Designing a minibinder against glutathione S-transferase psoE

The chemical problem on glutathione S-transferase psoE was how to cover a mixed surface. Greasy side chains from its helices lay beside loops offering more hydrocarbon, exposed backbone and several positive charges. A binder had to bury the nonpolar parts without leaving the polar groups short of partners.

The target sequence: MVFGTLYTFPGDQCRTIAIKAVAKANGLDLDIRETPRTPDHLSISKLGKVPAFQGADSFKLFECMAIALYITSQNEQTTLLGKDKKEYAEIIKWMSFFNTEIVILMTQQLLPQLGVIPYDRDQVEFFANMTQRSVDVVEEYLQDRTFLVGDQLSLADLFCAGNISLGFQFFYGKAWRQQNPNVSRWYEMVCHQPIYAAVTDKFQLLDEPKLTNNPPEKKPETVPKNGAAVAIEATQA

The starting minibinder, 81 residues long: SLLDEDLKNVNPFFFFFIYQLFDYMELKYDLNKARGAGDPFDEEEFDERLSRVLNFFEDDDKAARLAKYFKREFLEILESK

The two are predicted to dock like this:
Amino acid sequence: MVFGTLYTFPGDQCRTIAIKAVAKANGLDLDIRETPRTPDHLSISKLGKVPAFQGADSFKLFECMAIALYITSQNEQTTLLGKDKKEYAEIIKWMSFFNTEIVILMTQQLLPQLGVIPYDRDQVEFFANMTQRSVDVVEEYLQDRTFLVGDQLSLADLFCAGNISLGFQFFYGKAWRQQNPNVSRWYEMVCHQPIYAAVTDKFQLLDEPKLTNNPPEKKPETVPKNGAAVAIEATQA
Amino acid sequence: SLLDEDLKNVNPFFFFFIYQLFDYMELKYDLNKARGAGDPFDEEEFDERLSRVLNFFEDDDKAARLAKYFKREFLEILESK
């Protein structure tokens, strides 16, 4: 018997990993739908965004933070929502900070370089710098902390690691991690937590960033047929 | 079936980028239509952007099949408006 339907994209999506993790940890079976913008999906998310959720009881919910909180709270004995009202507020604080000040800005750094939206070198650099300013807040905060909130793993860690995984998959190579050791240590620690690892592919880190602020390449007539193209090398990392 | 295998084996972030492209091009369509454009769909821009995203992740033959599939998906979105 399914608890509900979750609309998402295939794979380890940055806004969905934590939802899958807490659903599995709570023994909640989800029917995963990976074809977006169907009438059923649009009846939940008018913008056609993922994730979106509908319970077996017909309850409709959009916004990745709301869905994560709802599913986590289904276990009344959960340790993931903090010890008290202040820790609960801090959990929401970090989830909101990562989802907006990191992921939204990082998306503006990322999409032009893939050709999704128009490319401008100075605008990409601006958003990269704004994103890093936000990450620097987290880097300093984690200097003497294991978890984002309190003294144990919480939904903040799961949700925020999922969020920033976008950075680790495209930008945060070895040199960046050496300059950002606290975020990198924390990210690796969270990714190896059983609750997180149970719903994600094998942990891997980039040696080199996949994108370095260059315009997206067109497929030239001279691109070799057999894997020698620069774009192929960039995606292989 | 070949298409089904292509979709199963793509890099998972590909879908994130393609649907962001859909959002971008749909907004431009809406704005062009509101401005009275005769053809609000800039097909050349769509094909170019889709090609750049696909070529980042896929080889030529797979990219061509996926481009045809996702262009059809996007045209269906426009038709449903």

Nothing here was measured: every structure was computed, and every effect on binding was a model's judgment of the interface.

At the start, the binder's second helix laid aromatic rings against target Phe9, Leu111, Leu114 and Phe170, and its Asp23 and Glu26 paired with target Arg37. The third helix ran along the target loop from Gly115 to Pro118. Each step added several mutations to the reference, the best binder up to that point.

1. The first step combined Phe13Tyr, Phe15Gly, Phe17Leu and Phe56Leu, and was predicted to bind worse than the starting design. Binder Phe17 had covered target Leu110, Leu111, Leu114 and Phe170, and Phe56 had shared part of that patch; the leucines reached only Leu114. Gly15 traded side-chain packing for backbone hydrogen bonds, Tyr13 hydrogen-bonded to target Ser165, and the binder shifted. Removing so much aromatic surface probably cost more than the new bonds repaid.

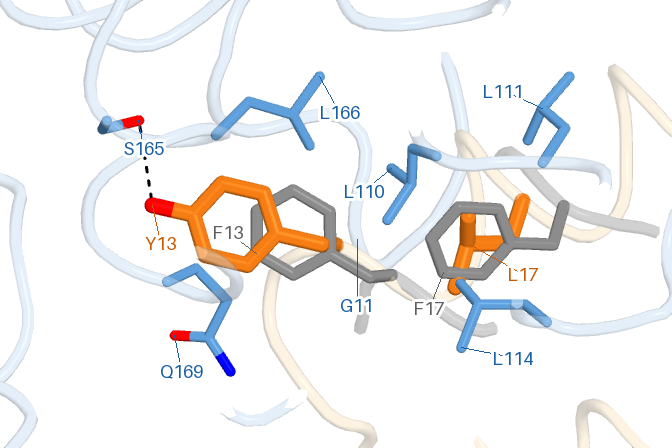
Phe13Tyr and Phe17Leu near target Leu111, Leu114, Ser165 and Leu166, with old side chains gray, new ones orange and target residues blue. In every panel, a dashed line is a polar contact in that particular model; some don't hold up in repeat predictions, and the text doesn't count them.

2. With Phe16Tyr, Leu21Phe and Ile77Lys, the modelled interaction got weaker. Binder position 16 still rested on target Phe9, and position 21 still only grazed target Val116. Lys77, however, put a positive charge beside target Arg37, where isoleucine had packed. The binder moved, and its Asp23 and Glu26 lost salt bridges to target Lys49 and Arg37, respectively. Repulsion was a plausible cause.

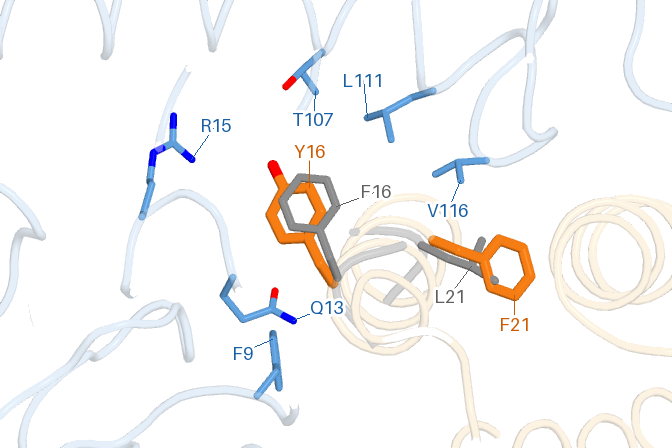
Phe16Tyr and Leu21Phe with target Phe9, Leu111 and Val116.

3. Phe13Tyr, Phe16Ile and Tyr24His together left the binder less likely to bind, by the model. In helix 2, Tyr13 lost its hold on target Leu166, while Ile16 kept target Phe9 and added Gln13. The smaller, more polar His24 retained target Ile117 but not Pro118, so thinner nonpolar cover may have been responsible.

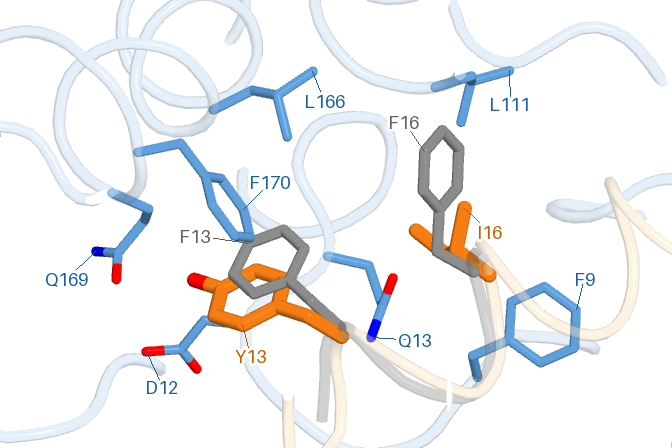
Phe13Tyr and Phe16Ile among target Phe9, Gln13, Leu166 and Phe170.

4. Next came Phe13Tyr, Arg52Leu and Phe57Val, a combination predicted to bind better, and it became the reference. Tyr13 kept target Leu166, Gln169 and Phe170 and also reached Cys14. Leu52, in helix 3, kept target Gly115 and Pro216 and added Lys218, plausibly an easier neighbor for leucine than for a positive arginine. Val57 gave up target Phe170 but made a backbone hydrogen bond to Lys219. Tyrosine had also appeared in the weaker designs, and no single mutation could claim the gain.

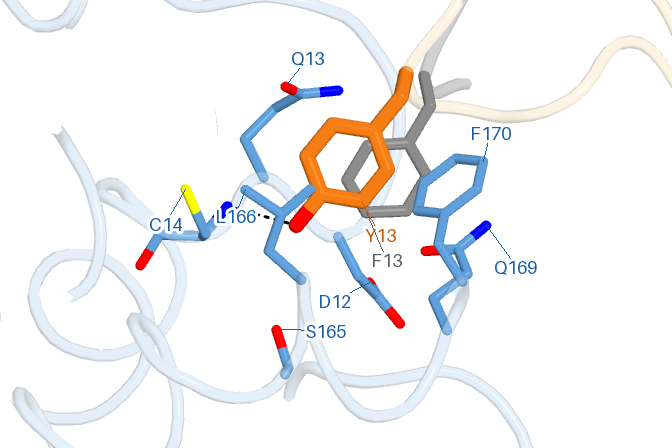
Phe13Tyr beside target Cys14, Leu166, Gln169 and Phe170.

5. The modelled interaction became far weaker with Tyr13Ala, Glu44Asn and Val53His. Alanine touched only target Phe170, abandoning Cys14, Leu166 and Gln169. His53 kept target Val116 and gained a hydrogen bond to the Leu114 backbone, while binder position 44 stayed out of contact. The space vacated by the ring seemed the likeliest explanation.

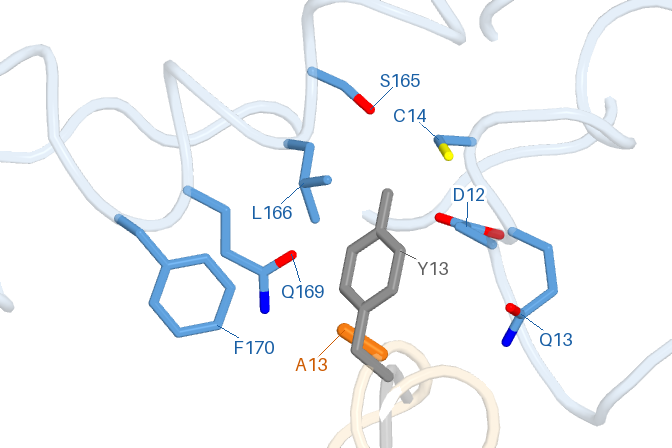
Tyr13Ala facing target Cys14, Leu166, Gln169 and Phe170.

6. Leu3Ile, Asp4Glu and Phe15Ile left predicted binding about where it was. The first two lay in helix 1 and had no lasting contact with the target. Ile15 packed against target Phe9 and Pro10 as phenylalanine had, suggesting that an aromatic ring was unnecessary there. The reference stayed.

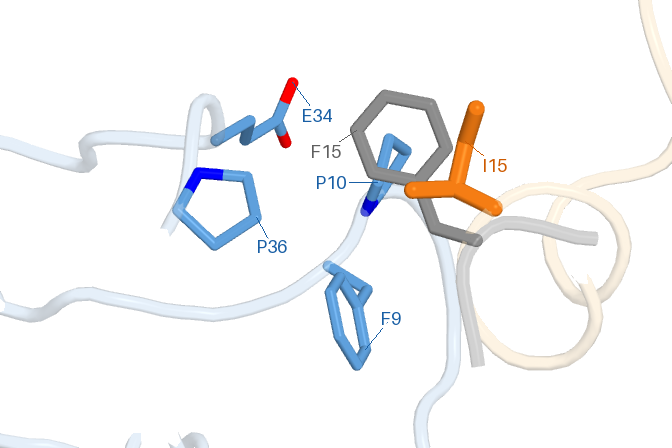
Phe15Ile next to target Phe9 and Pro10.

7. A binder carrying Pro12Leu, Phe16Leu, Glu44Arg and Glu48Arg was predicted to bind much worse. Leu12 preserved the backbone hydrogen bond to target Gln13, but Leu16 lost target Thr107, and Arg48 lost the glutamate's contact with target Lys218. Arg44 had no steady partner. Losing proline's rigidity and adding positive charge near a lysine-rich loop could both have hurt, though the modest contact changes did not settle it.

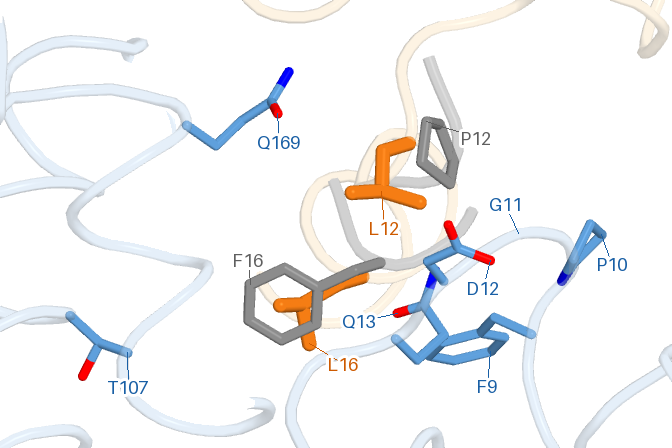
Pro12Leu and Phe16Leu near target Phe9, Gly11, Gln13 and Thr107.

8. After Gln20Ile, Leu21Met and Glu58His, the design was about as likely to bind as the reference, by the model, and was not kept. Ile20 added target Val116 to its contact with Leu111, while Met21 and His58 contributed little. Binder Asp23 and Glu26 lost salt bridges to target Lys49 and Arg37, respectively. Extra nonpolar packing may have offset that loss.

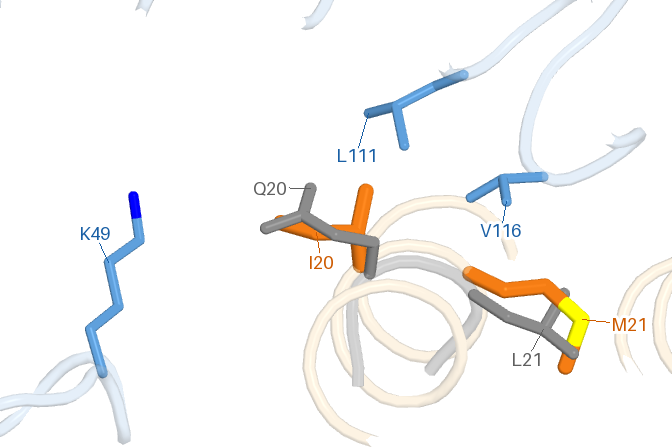
Gln20Ile and Leu21Met with target Lys49, Leu111 and Val116.

9. Glu44Asp, Asn55Leu and Glu58Ile made no real difference to the modelled interaction. Leu55 still lay against target Lys219 but could not replace asparagine's hydrogen bond to the Glu217 backbone. Asp44 and Ile58 had no stable contacts, and binder Val57 lost its bond to target Lys219. These bonds at the rim appeared dispensable, and the reference was unchanged.

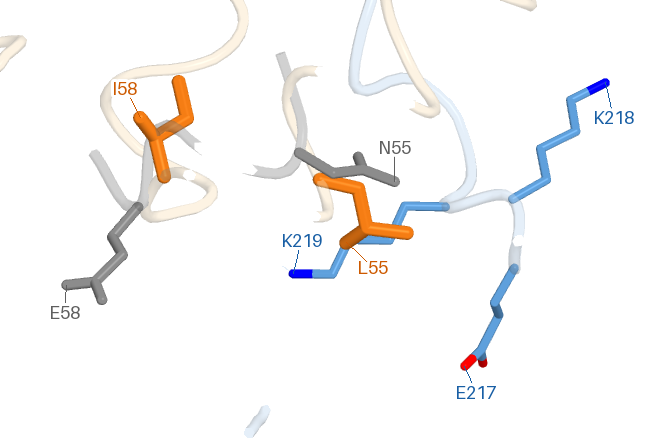
Asn55Leu and Glu58Ile alongside target Glu217, Lys218 and Lys219.

10. Pro12Arg, Phe17Val, Gln20Leu and Val53Pro made binding far less likely, by the model. The binder could not be placed reliably, so its new contacts were unknown. Binder Phe17 had covered the target's leucine patch and Val53 had rested on target Val116. Shrinking the first and putting a helix-breaking proline at the second were reasonable suspects.

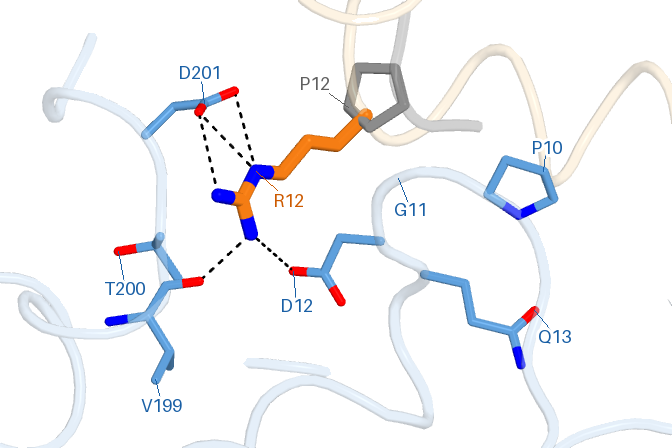
Pro12Arg with target Gly11, Asp12 and Gln13.

11. For Phe15Ile, Phe17Leu, Ser51Gly and Glu76Lys, predicted binding held roughly level, and the reference stood. Ile15 again met target Phe9 and Pro10, while Gly51 and Lys76 were off the interface. Leu17 lost target Leu110, Leu111 and Phe170, but kept Leu114 and found Val116. Leucine was thus tolerated here, which suggested that it had not caused the loss in step 1 by itself.

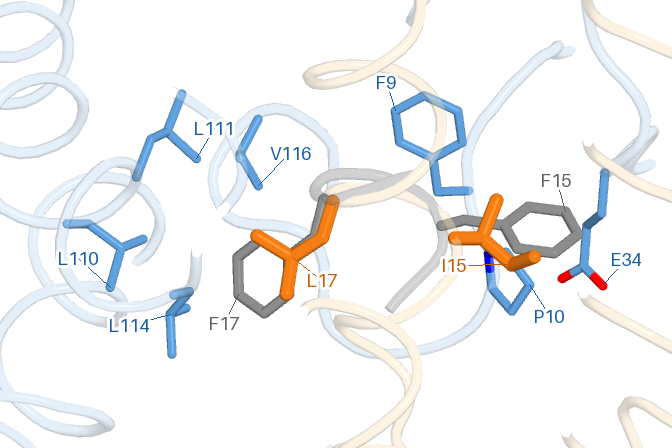
Phe17Leu and Phe15Ile near target Phe9, Pro10, Leu114 and Val116.

12. Tyr13Asp, Gln20Met, Arg49Asp and Asp60Val gave a design predicted to bind far worse, with no trustworthy placement. Binder Arg49 had hydrogen-bonded to the backbone of target Gly115 and Ile117 while packing against Ile117 and Pro118, a job the short, negative aspartate was ill suited to. The step also replaced the ring beside target Leu166 with a charge and removed the acid that paired with target Lys219. Any of these might have contributed.

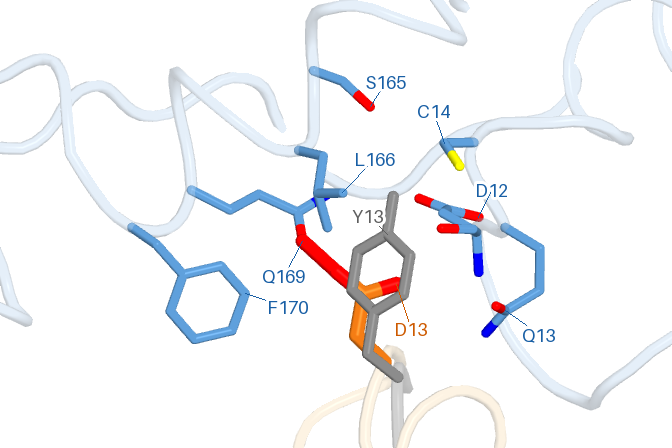
Tyr13Asp with target Cys14, Leu166, Gln169 and Phe170.

13. The modelled interaction was much the same with Phe15Asp, Leu21Ile, Leu52Phe and Glu58Gln, so none was carried forward. Even aspartate at binder position 15 stayed against target Phe9 and Pro10. Ile21 closed on target Val116, Phe52 added target Glu217, and Gln58 remained marginal. Meanwhile binder Val53 and Phe56 lost target Val116 and Phe170, respectively, perhaps cancelling the gains.

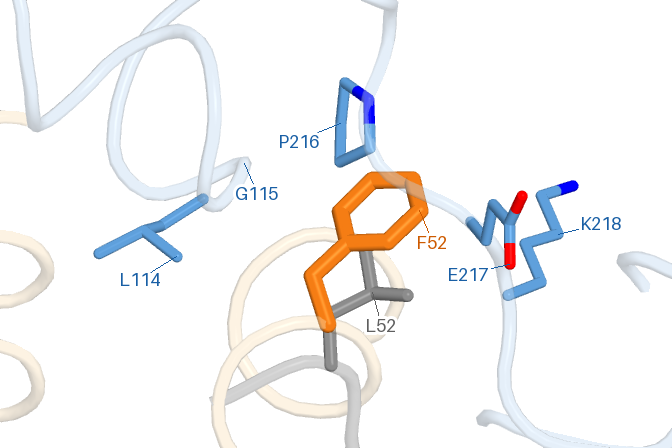
Leu52Phe against target Gly115, Pro216, Glu217 and Lys218.

14. With Tyr19Trp, Glu44His and Arg49Tyr, the binder was much less likely to bind, by the model, and no dependable complex emerged. Binder Tyr19 had fitted against target Phe9 and Pro36, where tryptophan may have been too bulky. Tyrosine at binder position 49 could hardly have reproduced arginine's bonds to the loop backbone. Glu44 had made no regular contact.

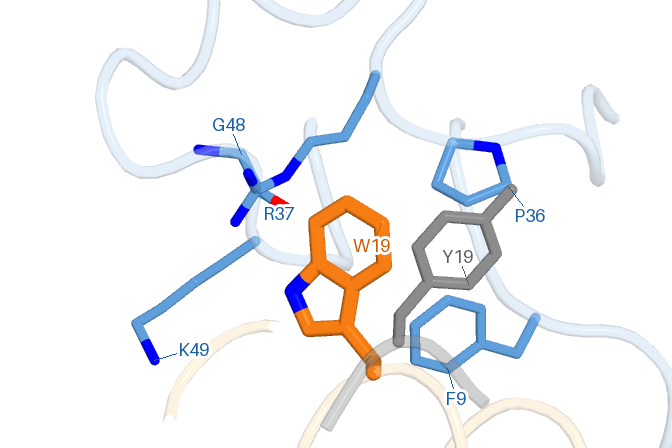
Tyr19Trp near target Phe9, Pro36 and Arg37.

15. Predicted binding also became far worse with Tyr13Asp, Leu21Arg, Glu26Pro and Arg49Trp, and the binder's position was again uncertain. Besides replacing binder Tyr13 and Arg49, this step put a charge in place of the leucine near target Val116. It also exchanged a salt-bridge partner of target Arg37 for a proline within helix 2. The damage could not be apportioned.

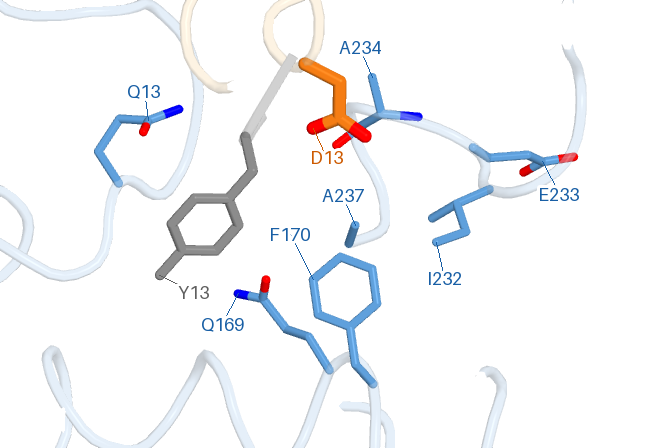
Tyr13Asp with target Gln13, Gln169 and Phe170.

16. Phe15Tyr, Gln20Arg, Glu44Arg and Arg49Gln weakened the modelled interaction greatly. Gln49 touched target Gly115 and bonded to the Val116 backbone, but lost arginine's original hydrogen bonds and its packing on Ile117 and Pro118. Arg20 kept target Leu111 while bringing a like charge close to target Lys49. Tyr15 packed as before and Arg44 stayed clear, so a looser grip on the loop and repulsion were the probable causes.

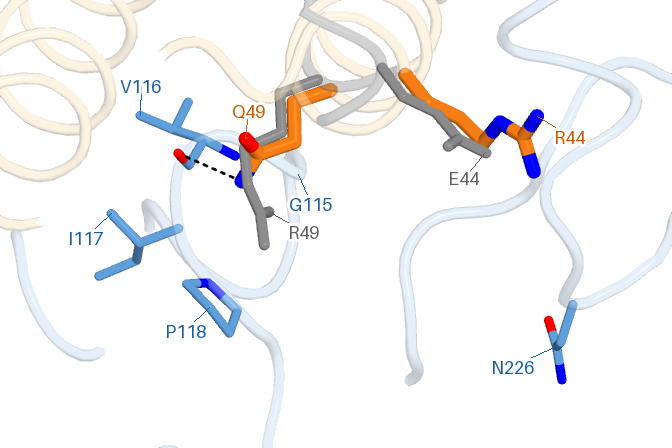
Arg49Gln and Glu44Arg with target Gly115, Val116, Ile117 and Pro118.

17. Leu2Gln, Asn11His, Phe15Ile and Lys62Arg produced a binder predicted to bind better, which became the new reference. In the loop before helix 2, Asn11 had only brushed target Lys210, whereas His11 packed against target Phe170, which binder Phe56 released. Ile15 kept its usual partners, and Gln2 and Arg62 had no steady ones. Since Phe15Ile had appeared in steps with no net change, the histidine ring was the most plausible contributor, although it was never tested alone.

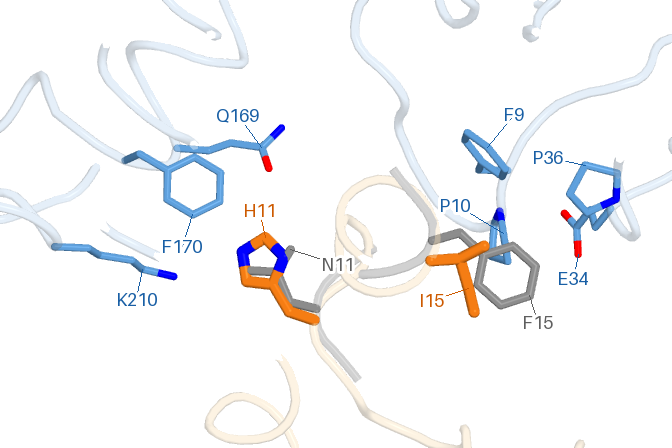
Phe15Ile and Asn11His near target Phe9, Pro10, Phe170 and Lys210.

18. With Tyr13Phe, Glu58Pro and Leu78Ile, the modelled interaction got weaker. In this reference, binder Tyr13 had hydrogen-bonded to the backbone of target Cys14 and packed against Gln13 and Leu166. Phenylalanine touched Cys14 and Leu166 but had no hydroxyl to make the bond. Pro58 remained peripheral and Ile78 out of contact, which pointed to the hydroxyl, though proline might also have strained the binder's loop.

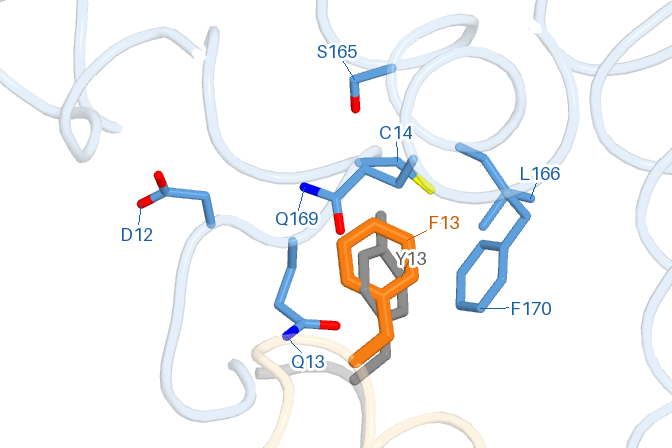
Tyr13Phe beside target Gln13, Cys14 and Leu166.

The best design overall was the one from step 17. It carried Phe13Tyr, Arg52Leu and Phe57Val from step 4, together with Leu2Gln, Asn11His, Phe15Ile and Lys62Arg. It was predicted to bind better than the start, and its interface was modelled with confidence.

The final sequence: SQLDEDLKNVHPYFIFFIYQLFDYMELKYDLNKARGAGDPFDEEEFDERLSLVLNFVEDDDRAARLAKYFKREFLEILESK

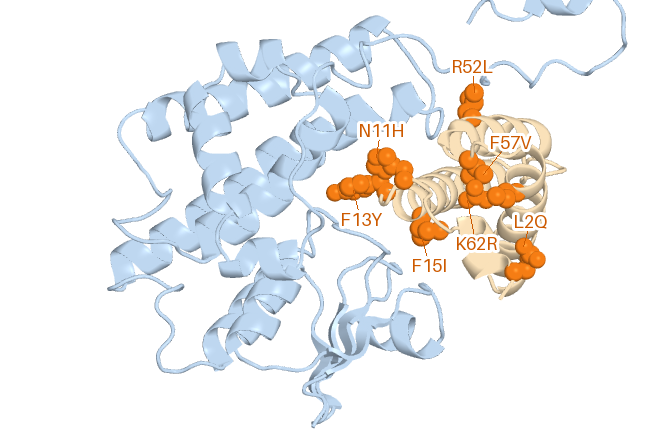
The whole final complex, with the target pale blue, the binder pale orange and side chains that differ from the start as orange spheres.

What, then, did this target want? The predictions favored a ring at binder position 13, preferably tyrosine, which could pack against target Leu166 and bond to the Cys14 backbone. They also favored arginine at binder position 49, with the length and hydrogen-bond donors to grip the target's Gly115 to Pro118 loop. Every design that replaced it fared far worse, though always alongside other mutations.

Around these, the favored binder kept Phe16 and Tyr19 on target Phe9, Tyr24 on target Pro118, a compact Val53 on target Val116, and Phe17 on the leucine patch, where leucine was also tolerated. Its His11 covered target Phe170, an uncharged Leu52 met target Lys218, and the acids Asp23 and Glu26 faced the target's Arg37 and Lys49 region. Binder position 15 accepted quite varied side chains. The predictions argued against positive charges near target Arg37 and Lys49, alanine or aspartate at binder position 13, prolines within the contacting helices, and stripping several aromatic rings at once.